# Editing an antibody Fv against an EthD family reductase

The target is an EthD family reductase from Actinomycetota: MIKIVALLKRRPDVTLEQFCSYYEHHHAALFARSIPPDVAAAVKHYVQNHAVRLGRSTSDPPYDCVTEIGFDDLAGMQRWTNWYLGEDGKVLRDDEETFMDTGARVVIVTDERNIGVNR

The starting Fv, numbered sequentially along each chain: VH: EVQLVESGGGLVQPGGSLRLSCAASGFTFSRYYMNWVRQAPGKGLEWVSWINFNGSRKYYADSVKGRFTISRDNAKNSLSLQMNSLRDEDTAVYYCARIRPGPFPDNSGVWGQGTTVTVSS VL: DIQMTQSPSSVSASVGDRVTITCRASQGIGTRLAWYQQKPGKAPKFLIYAASNLESGVPSRFSGSGSGTDFTLTISSLQPEDFATYYCLQLFSVRKTFGGGTKVEIK

A model of the two together, with the target as the first chain:
């Protein structure tokens, strides 16, 4: 599976609780209603991994969320990228400015390797 | 007390330049995105420019793009607007504003009292 | 840019009247709309965030509603201190835009 992996930080004027709630409920809903059917068909995986603070750590995690968007192949990823970076994706990019530090965002395109330890 | 105080307004000829300043106090300035908003005499409010918390990203209204430059100095708790190639239509009261995006309560709507810029030949 | 069409441009009203102001966006903005009050010679005062939520210290006679493209600010019983100009502001885009304003005047 080809995955876009995005490492996200919140705006410093947004609390962690506000970031997590908005991202999961409001931004994800905007994503779902804004995505064209042909692009939606290419998205096989969408997961938000919200960082947890470990009990011994005195510092914040380096990122607040790691988002995965998965596709069967590079062609599917390209359909998503063309939409997201195009005119019609502006609705999502504008919404991101309201709760995340987009300047600190790191995006990696990955080829997922499932290492089955029980199979 | 949360406070924003603008300065640097004045009378200037068309084609001239002016630098506005905004002093912030009573809050952690380096955590907040900042805006300039202007109001021409007898007119409504017009958004001018926006800068993120560390100054790495900036946006401008089309009417001022290429002529105005927003900047900030987080060590001095100051916001600035460099205005070049001034025109008659830039005549306005200029407000420094801390405007938080709409879905979140608290820390919204902190505005200065404004500084007046008059562009006149 | 997202155009904000505000109406009416002015309202003549008496103390105790119900006043309704509308704002229309040229595209869907969800609930990313704020309302401001401005009195002559003063900076704008923030009233409502996210279309319908009152800012702290704003009297309960103010209410907002709407989502998508059509939004309403209502003052249920106008008070003497409510005579002012009211503006909507879209916060959906980083390039913010205000409505043209509605002046509420004493009759």

All structures and binding changes here are computed predictions, not measurements.

## Heavy-chain Y33F

Carrying heavy-chain Y33F, the binder is predicted to hold the target far more weakly than the starting design does. Y33, in CDR-H1, rests against target R11, and with phenylalanine there the Fv has no reliable placement. Only the hydroxyl is removed, which suggests that it matters, although the packing contact does not explain why.

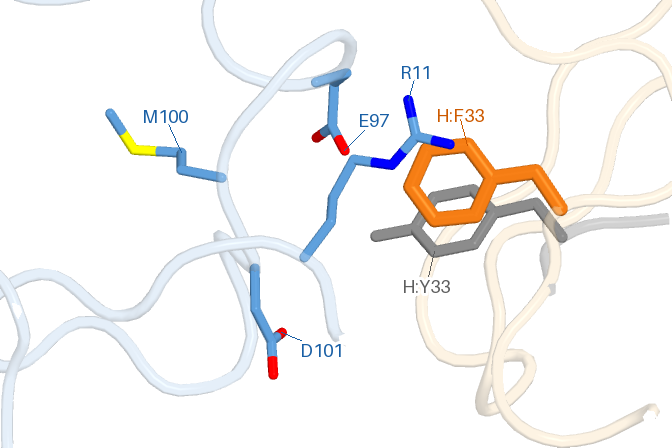
Heavy-chain Y33F near target R11, E97, M100 and D101, with the old side chain gray, the new one orange and target residues blue. Each close-up shows one of several predicted models, with close polar atoms joined by dashes; some don't hold up in repeat predictions, and the text doesn't count them.

## Heavy-chain F53V

The computed verdict on heavy-chain F53V is strongly detrimental. This CDR-H2 ring lies against target loop residues P12 and D101. The valine variant cannot be positioned with confidence, plausibly because a short, branched side chain cannot cover the same surface.

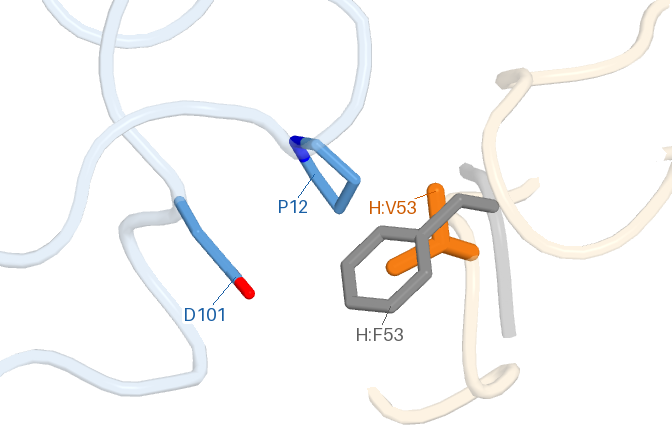
Heavy-chain F53V beside target P12 and D101.

## Heavy-chain R31M

Against the target, heavy-chain R31M is expected to perform far worse than the running best. R31, in CDR-H1, leans on target P12 and hydrogen-bonds to its backbone. Methionine offers length but no side-chain donor, which may be why the binding geometry becomes uncertain.

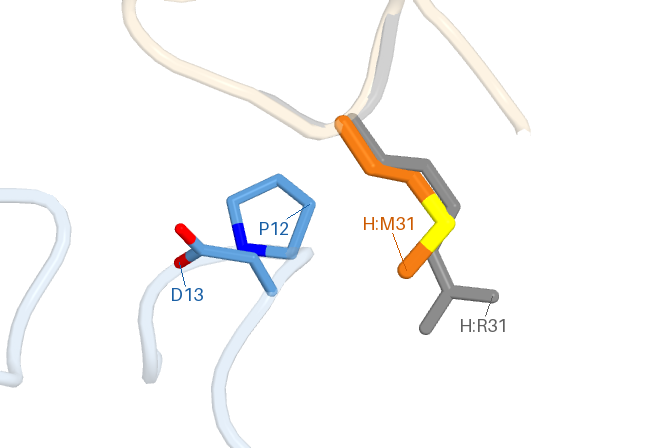
Heavy-chain R31M beside target P12 and D13.

## Heavy-chain R31D and P105D

Following heavy-chain R31D and P105D, the modelled complex is far less stable, with no dependable structure. Aspartate at 31 lacks the reach and donor groups that arginine offers target P12, and brings negative charge near target D13. P105 only grazes target Q18 but may shape CDR-H3. Either edit could be responsible.

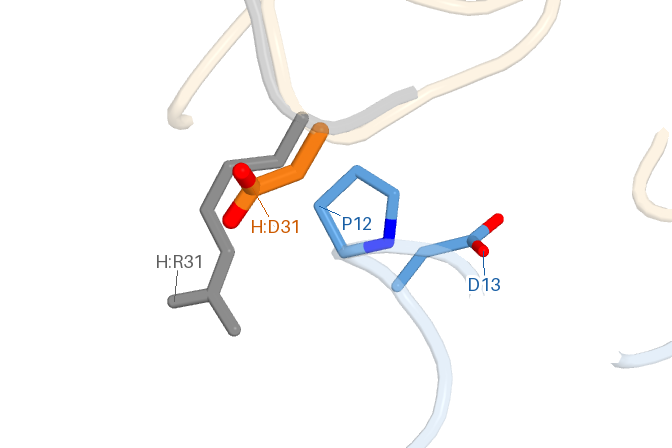
Heavy-chain R31D beside target P12 and D13.

## Heavy-chain Y33K

With heavy-chain Y33K, the predicted interaction is far weaker than that of the running best. A flexible cation replaces the ring that meets target R11, and no convincing arrangement emerges. Lost packing and repulsion from the arginine are both reasonable suspects.

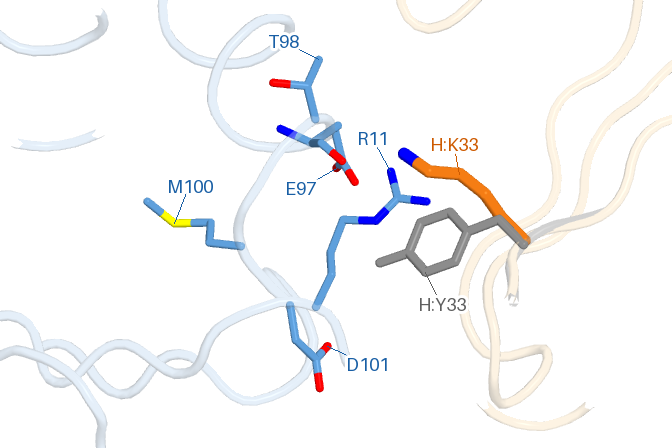
Heavy-chain Y33K, laid onto the earlier design's pose, with target R11, E97, T98, M100 and D101.

## Heavy-chain F53H and light-chain V94N

Together, heavy-chain F53H and light-chain V94N are computed to be inconsequential. Histidine keeps the packing against target P12 and D101 and adds a hydrogen bond to D101, while asparagine in CDR-L3 touches target E97 as valine does. Elsewhere, heavy-chain R31 loses its hydrogen bond to the target P12 backbone, so gain and loss may cancel. The pair is not carried forward.

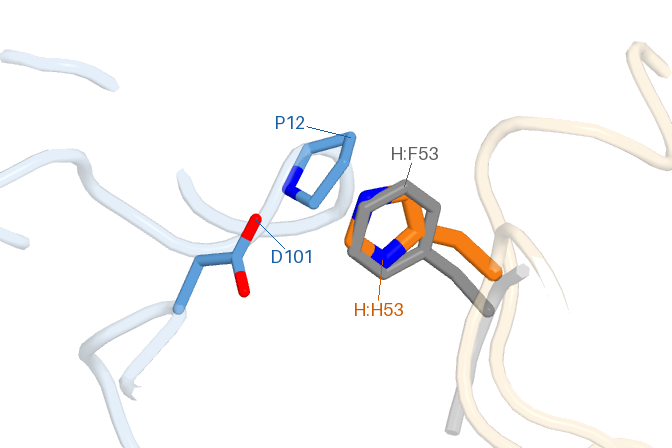
Heavy-chain F53H beside target P12 and D101.

## Heavy-chain Y33N

The heavy-chain Y33N variant performs far worse in the prediction than the running best, still the starting design. Asparagine is polar but probably too small to replace the ring against target R11, and the Fv's position is unresolved. Since phenylalanine and lysine also fare badly, I infer that this site needs ring and hydroxyl together.

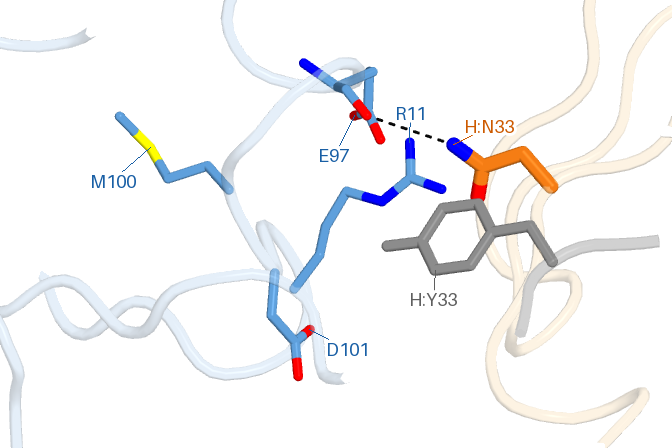
Heavy-chain Y33N near target R11, E97, M100 and D101.

## Heavy-chain R57K

Following heavy-chain R57K, the complex is predicted to be more stable. Arginine at this CDR-H2 position forms a salt bridge with target E97 and a hydrogen bond to target T102. Lysine preserves both and also packs against T102, so its smaller charged tip may fit more snugly. This becomes the running best.

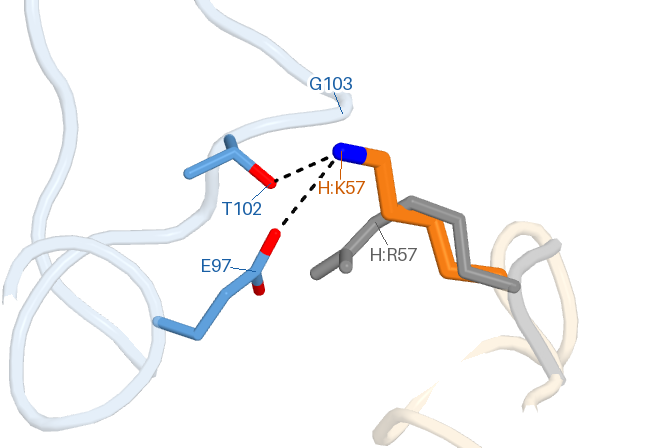
Heavy-chain R57K with target E97, T102 and G103.

## Heavy-chain F53H and light-chain R95L

Carrying heavy-chain F53H and light-chain R95L, the binder forms a stronger modelled interaction than the running best. Histidine again lies against target P12 and D101 and gives D101 a hydrogen bond that a phenyl ring cannot. Light-chain position 95, in CDR-L3, has no persistent target contact as either arginine or leucine, so any effect there is probably indirect.

Both the accompanying edit and the background differ from the earlier F53H trial, so neither edit can take the credit alone. Both join heavy-chain K57 in the running best.

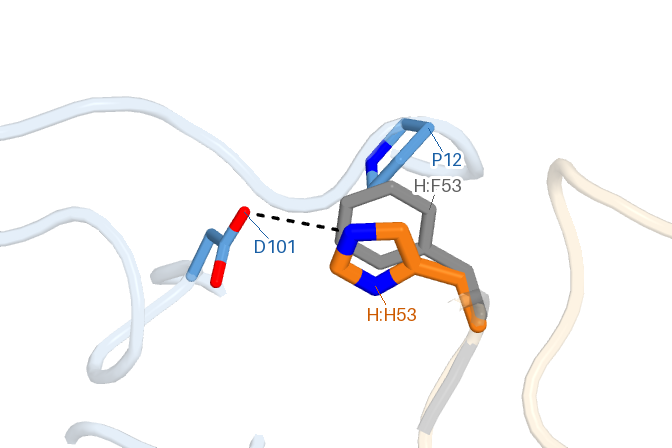
Heavy-chain F53H with target P12 and D101.

## Heavy-chain Y32F

For heavy-chain Y32F, the predicted verdict is neutral. Either ring at this CDR-H1 position sits against target D13, so the hydroxyl appears dispensable, unlike that of neighbouring heavy-chain Y33. The running best keeps tyrosine.

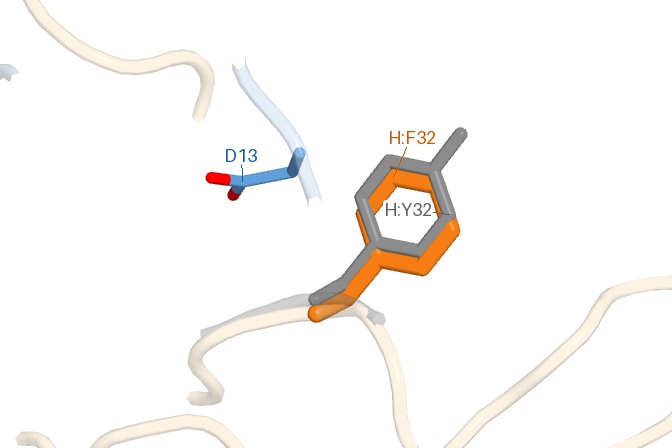
Heavy-chain Y32F beside target D13.

## Heavy-chain W50L and Y59H

Against the target, the variant with heavy-chain W50L and Y59H is predicted to do far worse than the running best. In CDR-H2, W50 presses against target E97 while Y59 only brushes it, and the edited Fv has no trustworthy binding mode. Losing the broad indole beside E97 is a tempting explanation, but the edits are not tested separately.

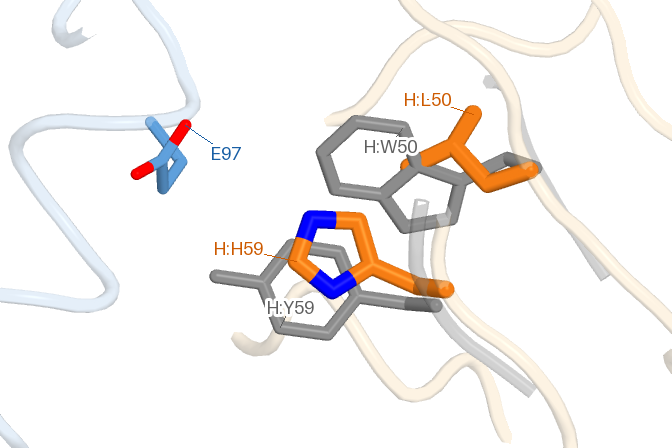
Heavy-chain W50L and Y59H around target E97.

## Heavy-chain F104L

After heavy-chain F104L, the computed complex is less stable. F104 reaches from CDR-H3 into a largely hydrophobic patch formed by target V14, Q18, Y22 and F99. Leucine retains V14 and Q18 but loses the aromatic partners, suggesting that hydrophobicity without the ring's size and shape is insufficient. Heavy-chain R100 also ends up near target R11, where like charges may add a penalty.

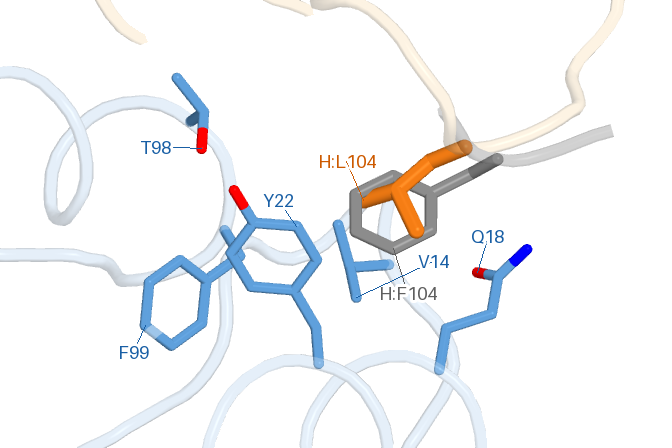
Heavy-chain F104L among target V14, Q18, Y22, T98 and F99.

## Heavy-chain K57H

With heavy-chain K57H, the expected interaction is far weaker than that of the running best. Lysine engages target E97 and T102, whereas histidine leaves the complex poorly defined. It is shorter and mostly uncharged, so it probably cannot sustain the salt bridge that both lysine and arginine make.

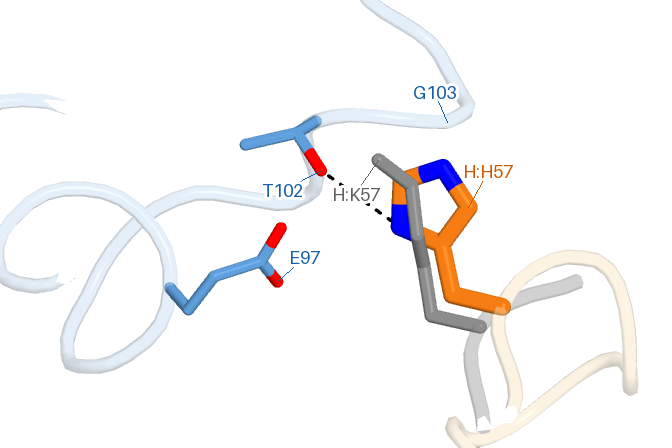
Heavy-chain K57H with target E97, T102 and G103.

## Light-chain G30D

The computed verdict on light-chain G30D is beneficial. Glycine at this CDR-L1 position makes no lasting contact with the target, while aspartate forms a salt bridge with R33 on a target helix. The gain likely comes from extending the interface to this positive charge, and the edit enters the running best.

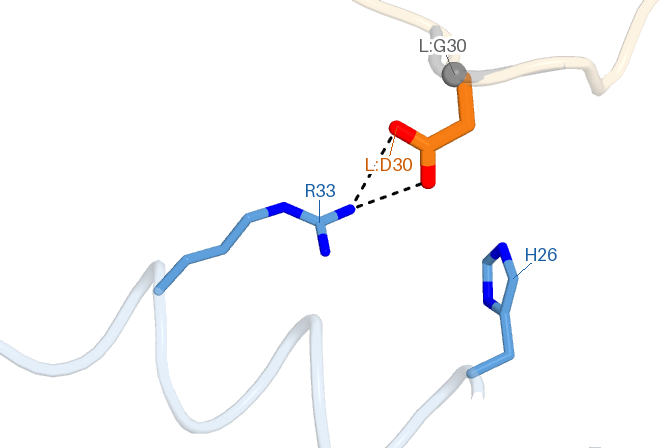
Light-chain G30D near target H26 and R33.

## Light-chain R32L

The light-chain R32L variant is predicted to perform on par with the running best. R32, in CDR-L1, packs against and hydrogen-bonds to target Y22 and forms a salt bridge with target D95. Leucine only skims target Y22, H26 and D95. New hydrogen bonds, from light-chain D30 to target H26 and from the light-chain V94 backbone to target D94, may compensate. The running best keeps arginine.

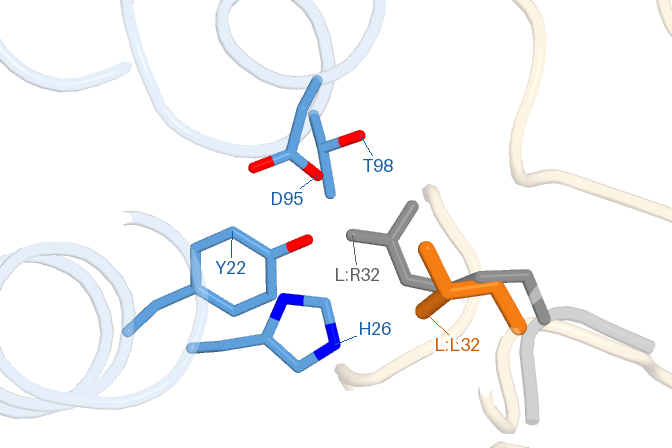
Light-chain R32L near target Y22, H26, D95 and T98.

## Heavy-chain F53H and R57K with light-chain G30D and R95L

The best design overall carries these four edits and is predicted to bind far better than the start, with a confidently modelled interface: VH: EVQLVESGGGLVQPGGSLRLSCAASGFTFSRYYMNWVRQAPGKGLEWVSWINHNGSKKYYADSVKGRFTISRDNAKNSLSLQMNSLRDEDTAVYYCARIRPGPFPDNSGVWGQGTTVTVSS VL: DIQMTQSPSSVSASVGDRVTITCRASQGIDTRLAWYQQKPGKAPKFLIYAASNLESGVPSRFSGSGSGTDFTLTISSLQPEDFATYYCLQLFSVLKTFGGGTKVEIK

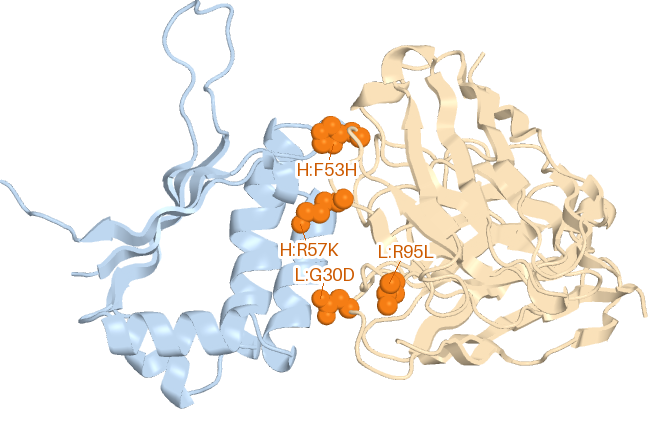
The whole final complex, with the target pale blue, the binder pale orange and side chains that differ from the start as orange spheres.

## What this target wants from a binder

On the heavy chain, the predictions favor rings at the main packing sites: tyrosine at 33 against target R11, phenylalanine at 104 against target V14, Q18, Y22 and F99, and histidine or phenylalanine at 53 against target P12 and D101. They also favor keeping arginine at heavy-chain 31, beside target P12.

Complementary charges are favored at heavy-chain 57, where lysine suits target E97 and T102 better than arginine does, and at light-chain 30, where aspartate meets target R33. There is more freedom at heavy-chain 32, which accepts phenylalanine, and light-chain 32, which accepts leucine despite losing a salt bridge.

The predictions argue against trading the rings at heavy-chain 53 or 104 for smaller aliphatic groups, removing even the hydroxyl of heavy-chain Y33, giving up the long cations at heavy-chain 31 or 57, and changing heavy-chain W50 and Y59 together to leucine and histidine.